# Antibody Fv design against a helical face of RidA

The site posed a problem of mixed chemistry: acidic and basic side chains lay beside aromatic and aliphatic ones, so a binder had to accommodate both charge and nonpolar surface. The target was the enamine deaminase RidA from Winogradskyella sediminis.

Target sequence: MRPEVEKAYGYSHAVKIGNSIKISGAVSMDDKGNPTAIGDIEQQIKNCYDDLEKILNHYGCTFDDVIKEDIFTTDMAQMLEKSAYRAEIYKNGFPTGSWLEVKRLALPEFLVEIELEAHKVE

Starting Fv: VH: QVQLLESGGKLVKPGGSLRLSCAASGFTLDRHGMIWIRQAPGKGLEWISYISAYRGETIYADSLMGRFTISRDNAKNSLYLQMNSLRTEDTAVYYCARDKKIFLSPNSYMRKVDHWGQGTLVTVSS VL: DIVMTQSPLSLPVTPGEPASISCRSSQSLLDEDGINALEWYLQKPGQSPQLLIYLASERFSGVPDRFSGSGSGTDFTLKISRVEAEDAGVYYCMQNLGTPLTFGGGTKVEIK

Backbone model:
């Protein structure tokens, strides 16, 4: 989590509402909010999931608790071709959700953004 | 420009050991599943082992379990096959190959073995 | 293990003539999404195998359109509409549904 980035961009990483955790879209960035893995969608995907894992674990969840995943990319052909890491994330089945190609994300260096919702009864 | 280049095949006596190497170029090796396949002289193709993308989980053909070990070195972008307790039946050309996963939709992916190396000959003879 | 059976074992062909190779699996190769996990390879003399067809019917990049794959479930066919001299070699089918990955016994195509 990046408290200074959250203040600078005016958003929250995640919100818990009852048994549901709604997580803001993850992008490949460092602790100062600078884009990372520029030009490398495979590494950006991995970086997104590494961040999402930290958030899920903070709420006592794993990727098995993810019920919805939306993926936004600037290059759908590369997303389909180069997302093998995602198969390692969801070994027990994929969540519901959509993949969308967009003209651009918040910064032009971002090739992918991944947004999750998890659900877990405690 | 994906290329795979095996090396290390030679003549070895029964009971001996040998390590094969597979150098990858044009792609990052640990981002893909990798396999070893062998072909005895004048015979067909036999799958030997698999190592998964990223996590490096390994699977072996049942008949070879315990004698062969697949591994990789990400810094050298190379795949290895350690072969121990070699038998004359292990005489073959050994290939490394890339097992690629491609998503077709959010809920579906396919696999294909899209690139093979040139092979390296292992001969086990007294 | 999924057993893959090819026929014929040897196929002499006159250049310009069609060729047809059969592959049968011991169980269905349809995955849960209805996708056939079957690949075809050509091994030319002295070379490593090269991918021709994946998903039973999709040509790999750079493969001439005289090659076509068909079939579903347990019965698959590779056809060459007009055999050329460079098509000589051994053809293998392979299932990629699960481990162990298994190959057919091969079909040797010879140019007469």
């Amino acid at each position: 989590m990046r408290p200074e980035v959250e203040k600078a961009y005016g958003y929250s990483h995640a919100v818990k509402i009852g048994n549901s955790i709604k997580i803001s879209g993850a992008v490949s960035m460092d602790d100062k909010g600078n884009p990372t893995a520029i030009g490398d969608i495979e590494q950006q995907i991995k970086n997104c999931y590494d961040d999402l894992e930290k958030i899920l674990n903070h709420y006592g969840c794993t990727f098995d608790d993810v019920i919805k995943e939306d993926i936004f990319t600037t290059d759908m052909a590369q997303m389909l071709e180069k997302s093998a890491y995602r198969a390692e994330i969801y070994k027990n089945g994929f969540p519901t959700g959509s993949w969308l190609e967009v003209k651009r994300l918040a910064l032009p260096e971002f090739l992918v953004e991944i947004e999750l919702e998890a659900h877990k009864v405690e | 420009q994906v290329q795979l280049l095996e090396s290390g095949g030679k003549l070895v006596k029964p009971g001996g050991s040998l390590r094969l190497s597979c150098a990858a170029s044009g792609f990052t090796l640990d981002r893909h599943g990798m396999i070893w396949i062998r072909q005895a002289p004048g015979k067909g193709l036999e799958w030997i082992s698999y190592i998964s993308a990223y996590r490096g989980e390994t699977i072996y053909a049942d008949s070879l379990m315990g004698r062969f070990t697949i591994s990789r070195d990400n810094a050298k972008n190379s795949l290895y096959l350690q072969m121990n307790s070699l038998r004359t039946e292990d005489t073959a050309v050994y290939y490394c190959a890339r097992d690629k996963k491609i998503f077709l939709s959010p809920n579906s992916y396919m696999r294909k073995v899209d690139h093979w190396g040139q092979g390296t000959l292992v001969t086990v003879s007294s | 293990d999924i057993v893959m059976t090819q026929s014929p074992l040897s196929l002499p062909v006159t250049p310009g003539e069609p060729a047809s190779i059969s592959c049968r699996s011991s169980q269905s190769l349809l995955d849960e999404d209805g996708i056939n996990a079957l690949e075809w390879y050509l091994q030319k003399p002295g070379q490593s195998p090269q991918l021709l067809i994946y998903l039973a019917s999709e040509r790999f990049s750079g493969v001439p359109d005289r090659f076509s794959g068909s079939g579903s479930g347990t019965d698959f066919t590779l056809k060459i509409s007009r055999v050329e001299a460079e098509d000589a070699g051994v053809y293998y089918c392979m299932q990629n549904l699960g481990t162990p990955l298994t190959f057919g016994g091969g079909t040797k195509v010879e140019i007469k």

All structures and binding effects were computed, not measured. Numbering is sequential along each chain rather than by an antibody scheme. Binder residues are marked VH or VL.

## CDR-H3 and CDR-H1

Step 1 combined VH K101N, F103S, P106D and Y109F. VH K101 had paired with target E88, and VH F103 had nestled among target L80, S83, R86, A87, F94 and W99. VH P106 had contacted target R86 and W99, and VH Y109 target A87 and F94. The variant was predicted to bind far worse than the start and could not be placed reliably. Losing a salt bridge and nonpolar packing together was a plausible cause.

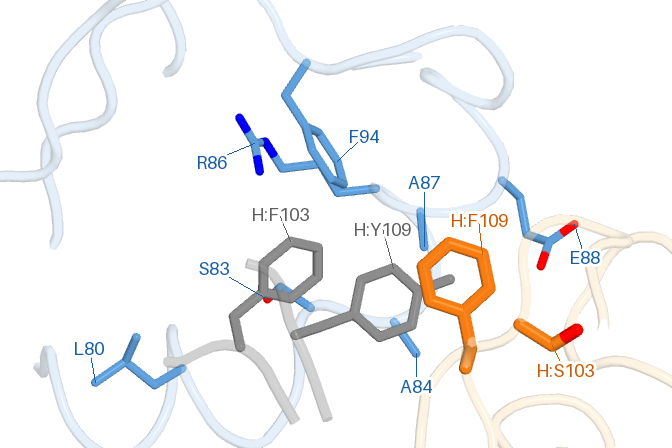
VH F103S and Y109F overlaid on the earlier pose near target R86, A87 and F94, with old side chains gray, new ones orange and target residues blue. Dashes in these pictures mark polar contacts in a single prediction; the text counts only contacts that most of the models share.

Step 2, VH R31L, replaced an arginine that formed salt bridges with target D40 and E42. Predicted binding went up, and this became the running best. Leucine rested against target E42, K46 and Y85, while VH H32 gained a hydrogen bond to target E42 and VH Y54 one to target E53. Close like charges at VH R55 and E57 also disappeared, so the benefit may have come from a wider resettling of the interface.

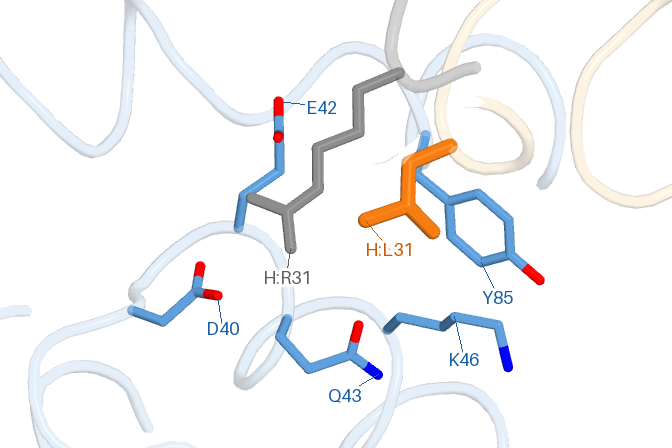
VH R31L beside target D40, E42, K46 and Y85.

Step 3 introduced VH D30N, R55K, F103Y and N107E. VH R55 had hydrogen-bonded to the backbone of target E88 and I89, VH F103 occupied its pocket, and VH D30 and N107 were peripheral. Modelled binding dropped sharply, leaving no dependable pose. An added hydroxyl may have suited the pocket poorly, but that change was not isolated.

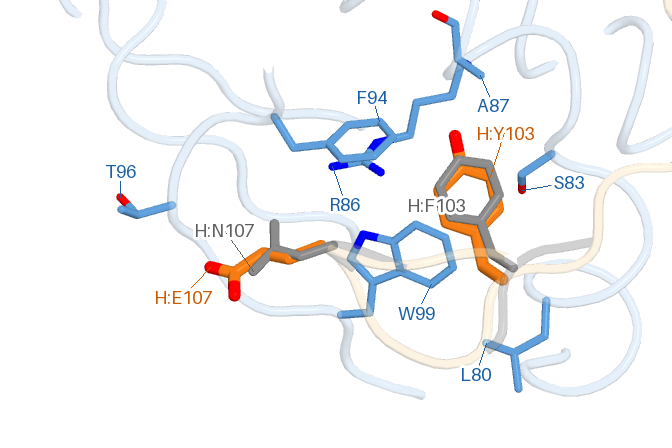
VH F103Y and N107E with target L80, R86, F94 and W99.

## CDR-H2 and the helix bearing target Y85

Step 4 comprised VH T28I, Y50R, A53S and E57Y. VH T28 and Y50 had grazed target E42 and E88, respectively, VH A53 had lain against target Y85 and E88, and VH E57 had paired with target K91. According to the prediction, the variant bound about as well as the running best, and it was not kept. VH R50 formed a salt bridge with target E88, while VH Y57 lay against target K91 without charge pairing. Gains and losses may have cancelled.

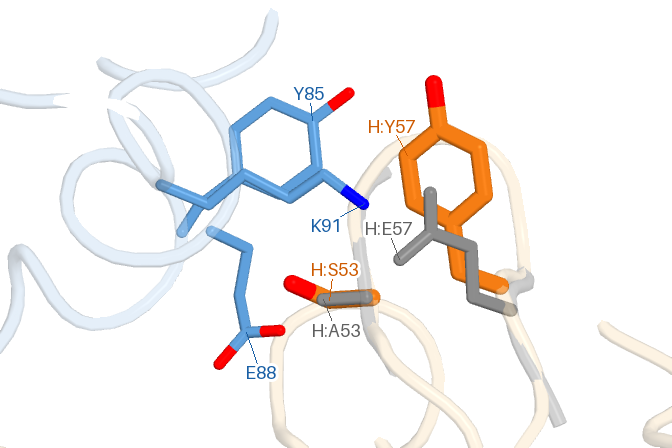
VH A53S and E57Y near target Y85, E88 and K91.

Step 5, VH Y54H, altered a tyrosine that hydrogen-bonded to target E53 and also contacted target F63, Y85, E88 and I89. Computed binding went down. Histidine engaged only target Y85, with a hydrogen bond, suggesting that the smaller ring could not span the patch.

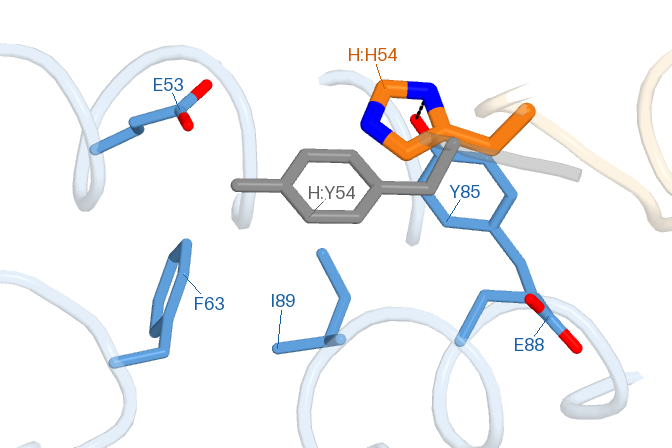
VH Y54H with target E53, F63, Y85 and I89.

Step 6 made VH L31I, S52G, Y54T and I102W. Besides the VH L31 and Y54 contacts already described, VH S52 had brushed target E88 and VH I102 had leaned on target E81. Predicted binding fell steeply. VH I31 retained only target E42, VH T54 scarcely reached the surface, and VH W102 found no new partner. Reduced coverage around target Y85 probably contributed.

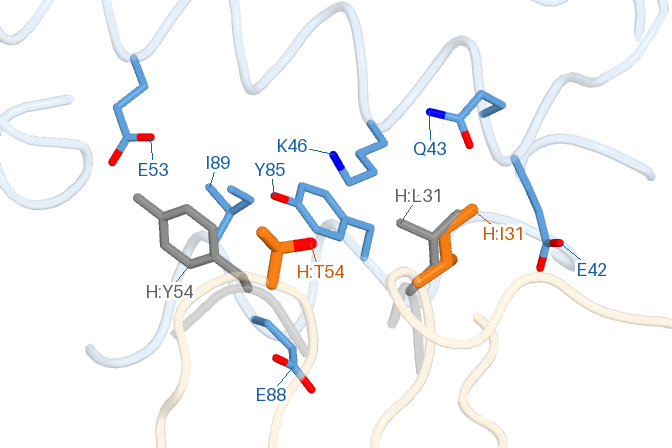
VH Y54T and L31I near target E42, K46, E53 and Y85.

## CDR-H3 and the neighboring loops

Step 7 combined VH L31I, F103L, P106A and N107G. VH L31 had touched target E42, K46 and Y85, VH F103 and P106 had both met target R86 and W99, and VH N107 had skimmed target F94 and P95. The prediction was for far weaker binding, with no settled placement. A less filled pocket and a more flexible loop were both possible causes.

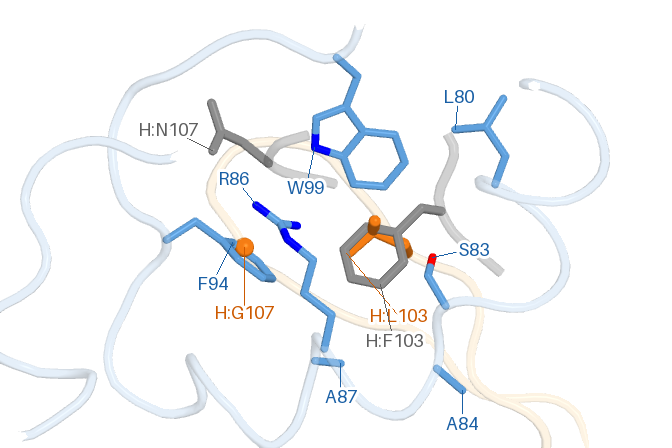
VH F103L and N107G overlaid on the earlier pose near target L80, R86, F94 and W99.

Step 8 tested VH L31R, Y50R, S52A and I102Q, at positions touching target K46 and its neighbors (VH L31), E81 (VH I102) and, faintly, E88 (VH Y50 and S52). Modelled binding went down. VH R31 regained its salt bridges, but VH R50 and A52 held no stable contact. The hydrogen bonds gained in step 2 vanished and the like-charge approaches returned, which may have outweighed the restored pairing.

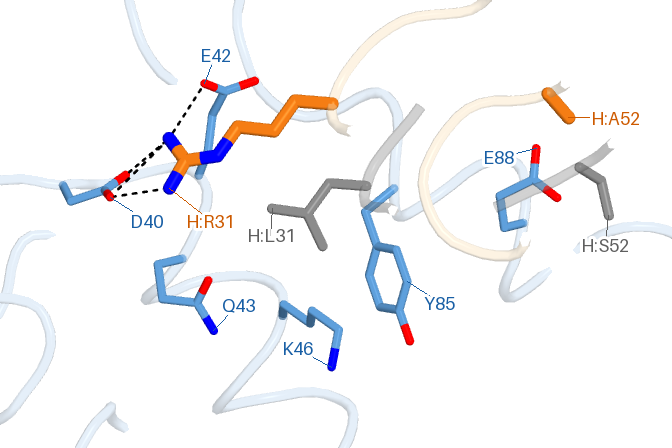
VH L31R and S52A with target D40, E42, K46 and E88.

Step 9 introduced VH S52H, Y54K, K100Y and L104M. VH Y54 had covered the patch around target Y85, VH K100 had paired with target E81, and VH S52 and L104 made only glancing contacts. Expected binding dropped heavily, and the pose became uncertain. Removal of the tyrosine ring, the salt bridge or both could have accounted for this.

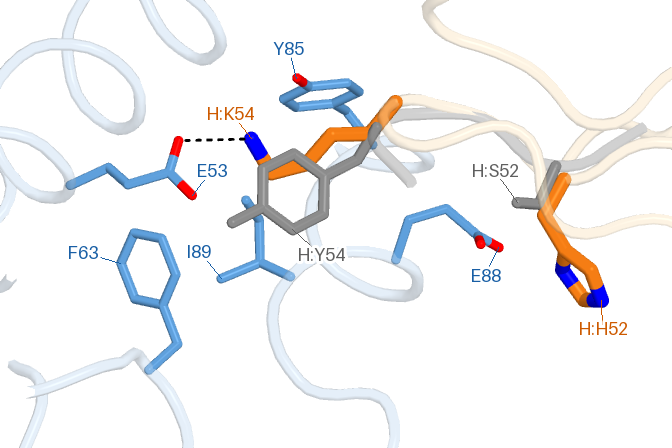
VH Y54K and S52H near target E53, F63, Y85 and E88.

Step 10, VH K101F, replaced a lysine that lay against target A84 and paired with target E88. The variant was predicted to bind far worse and had no trustworthy pose. Phenylalanine could not complement the carboxylate, the likely reason for the loss.

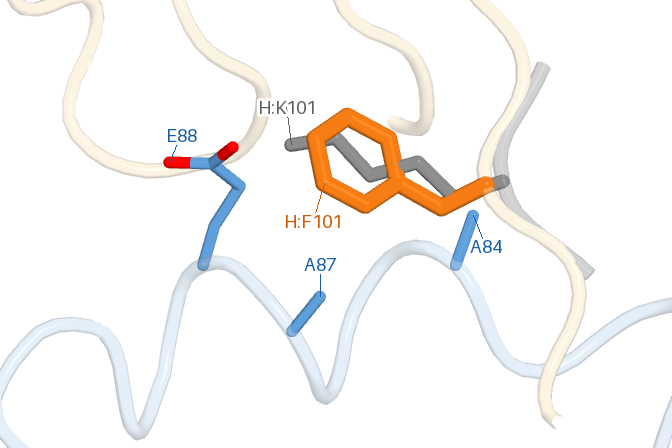
VH K101F beside target A84, A87 and E88.

Step 11 joined VH L31R, L104I and N107S with VL E32S. VH L31 had contacted target E42, K46 and Y85, VH L104 and N107 were marginal, and VL E32 had no lasting contact. Computed binding went down greatly, with no reliable placement. The contacts did not explain this, since arginine at VH 31 had been compatible with binding in other models.

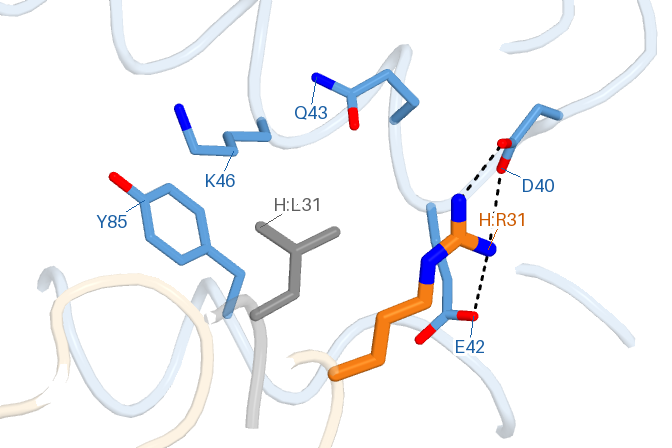
VH L31R near target D40, E42, K46 and Y85.

Step 12 combined VH L31R, H32D, K100R and K112L. VH L31 and H32 had both engaged target E42, VH K100 had paired with target E81, and VH K112 had no steady partner. Predicted binding rose, and all four substitutions entered the running best. VH R31 again bridged to target D40 and E42, and VH R100 both paired with and lay against target E81. VH Y54 shifted from target E53 toward K46 and A84, while VH D32 and L112 made no stable contact. Better engagement of the acidic residues may have helped, although no substitution could be credited alone.

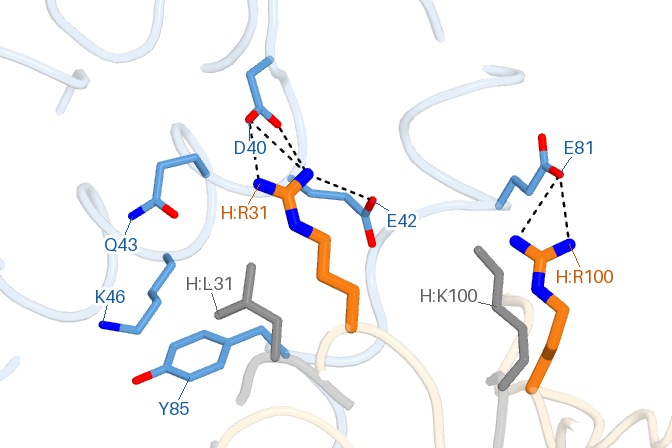
VH L31R and K100R with target D40, E42 and E81.

## CDR-H2 and CDR-H3 around target E88

Step 13 made VH S52M, Y54R, E57R and S108D. VH Y54 had rested on target K46, A84 and Y85, and VH E57 had paired with target K91 while lying close to target E88. VH S52 and S108 had little or no contact. According to the prediction, binding was far weaker, and no clear pose emerged. The new arginines may have been repelled by target K46 and K91.

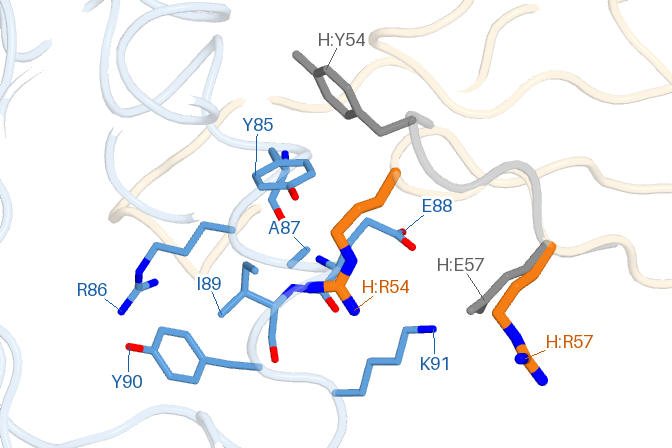
VH Y54R and E57R overlaid on the earlier pose near target Y85, E88 and K91.

Step 14 comprised VH S52N, A53G and R100K with VL I35L. VH S52 and A53 had grazed target E88, VH R100 had engaged target E81, and VL I35 had no persistent contact. Modelled binding went down sharply. VH N52, G53 and Y54 closed on target E88, but VH K101 lost its salt bridge there and VH K100 no longer held target E81. The new contacts apparently did not compensate for these charge pairs.

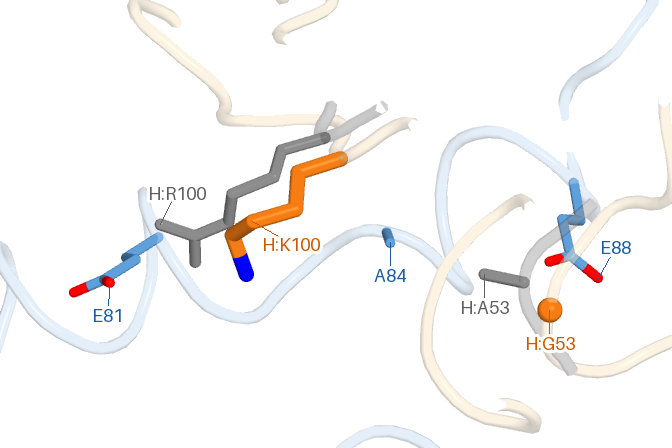
VH R100K and A53G near target E81, A84 and E88.

Step 15 tried VH K101F on the newer background, where the lysine still paired with target E88. Predicted binding dropped, though less severely than in step 10. The ring settled against target A87, and VH Y109 lost its contact with that residue. Both results pointed to a need for positive charge here.

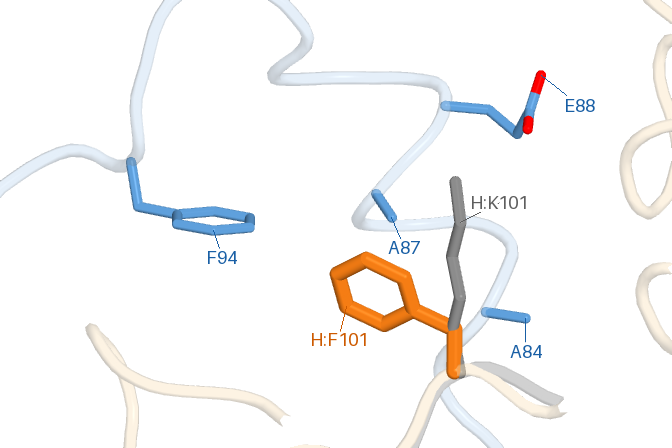
VH K101F with target A84, A87, E88 and F94.

Step 16, VH R55N, changed an arginine that only brushed target Y85, E88 and I89. The variant was predicted to bind far worse and could not be positioned with confidence. Such light contacts did not explain the size of the effect, although the lost positive charge may have mattered near target E88.

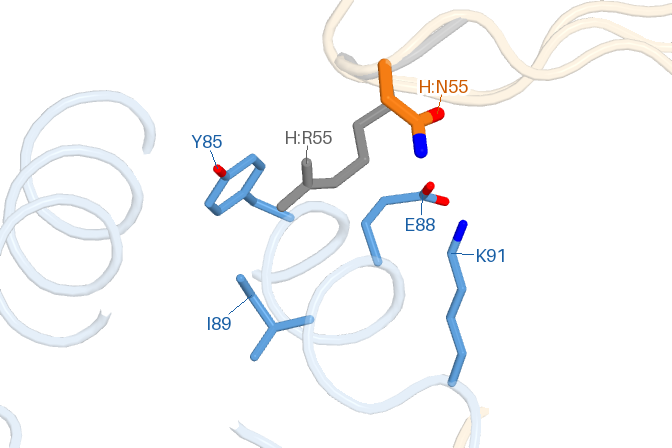
VH R55N overlaid on the earlier pose near target Y85, E88, I89 and K91.

Step 17 introduced VH R100S, F103I, L104M and P106N. VH R100 had paired with target E81, VH F103 had filled its pocket, VH L104 had skimmed target L80, and VH P106 had met target R86 and W99. Computed binding went down steeply, without a credible pose, probably because several CDR-H3 contacts were disturbed at once.

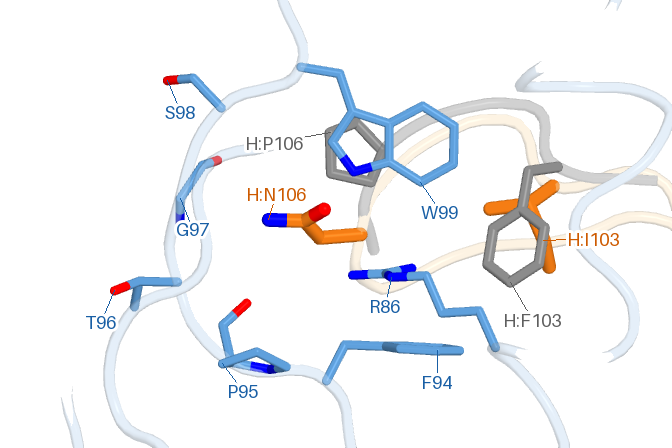
VH F103I and P106N near target R86, F94 and W99.

## The resulting interface

The best design was that of step 12, which had a confidently modelled interface and was predicted to bind far better than the start. Because VH 31 had reverted to arginine, it differed from the start only by VH H32D, K100R and K112L.

Final Fv: VH: QVQLLESGGKLVKPGGSLRLSCAASGFTLDRDGMIWIRQAPGKGLEWISYISAYRGETIYADSLMGRFTISRDNAKNSLYLQMNSLRTEDTAVYYCARDRKIFLSPNSYMRLVDHWGQGTLVTVSS VL: DIVMTQSPLSLPVTPGEPASISCRSSQSLLDEDGINALEWYLQKPGQSPQLLIYLASERFSGVPDRFSGSGSGTDFTLKISRVEAEDAGVYYCMQNLGTPLTFGGGTKVEIK

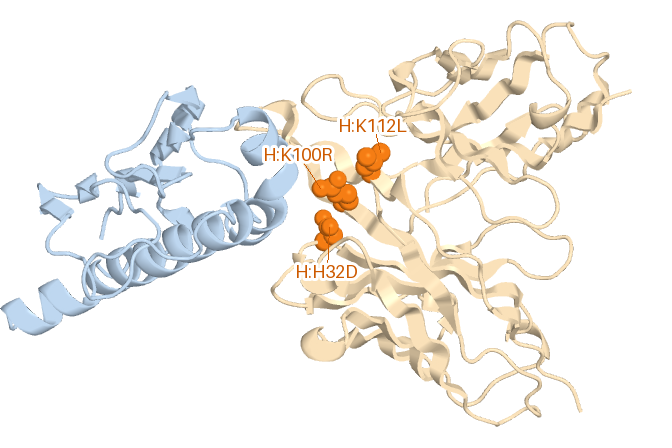
The final complex, with the target pale blue, the binder pale orange and side chains that differ from the start as orange spheres.

The predictions favored a VH-dominated interface with basic side chains facing the target's acids: VH R100 at target E81 and VH K101 at target E88. VH 31 accepted either arginine, paired with target D40 and E42, or leucine, reaching target K46 and Y85, depending on the background. Tyrosine was preferred at VH 54, against target Y85. VH E57 paired with target K91, although tyrosine was tolerated there in combination with other changes.

The models also favored keeping VH F103 in the pocket lined by target L80, R86, F94 and W99, flanked by VH P106 and Y109. Every variant altering VH F103 or P106 fared far worse, but always with other substitutions present. The clearest changes to avoid, each tested alone, were phenylalanine at VH 101, histidine at VH 54 and asparagine at VH 55, where arginine mattered more than its modelled contacts suggested.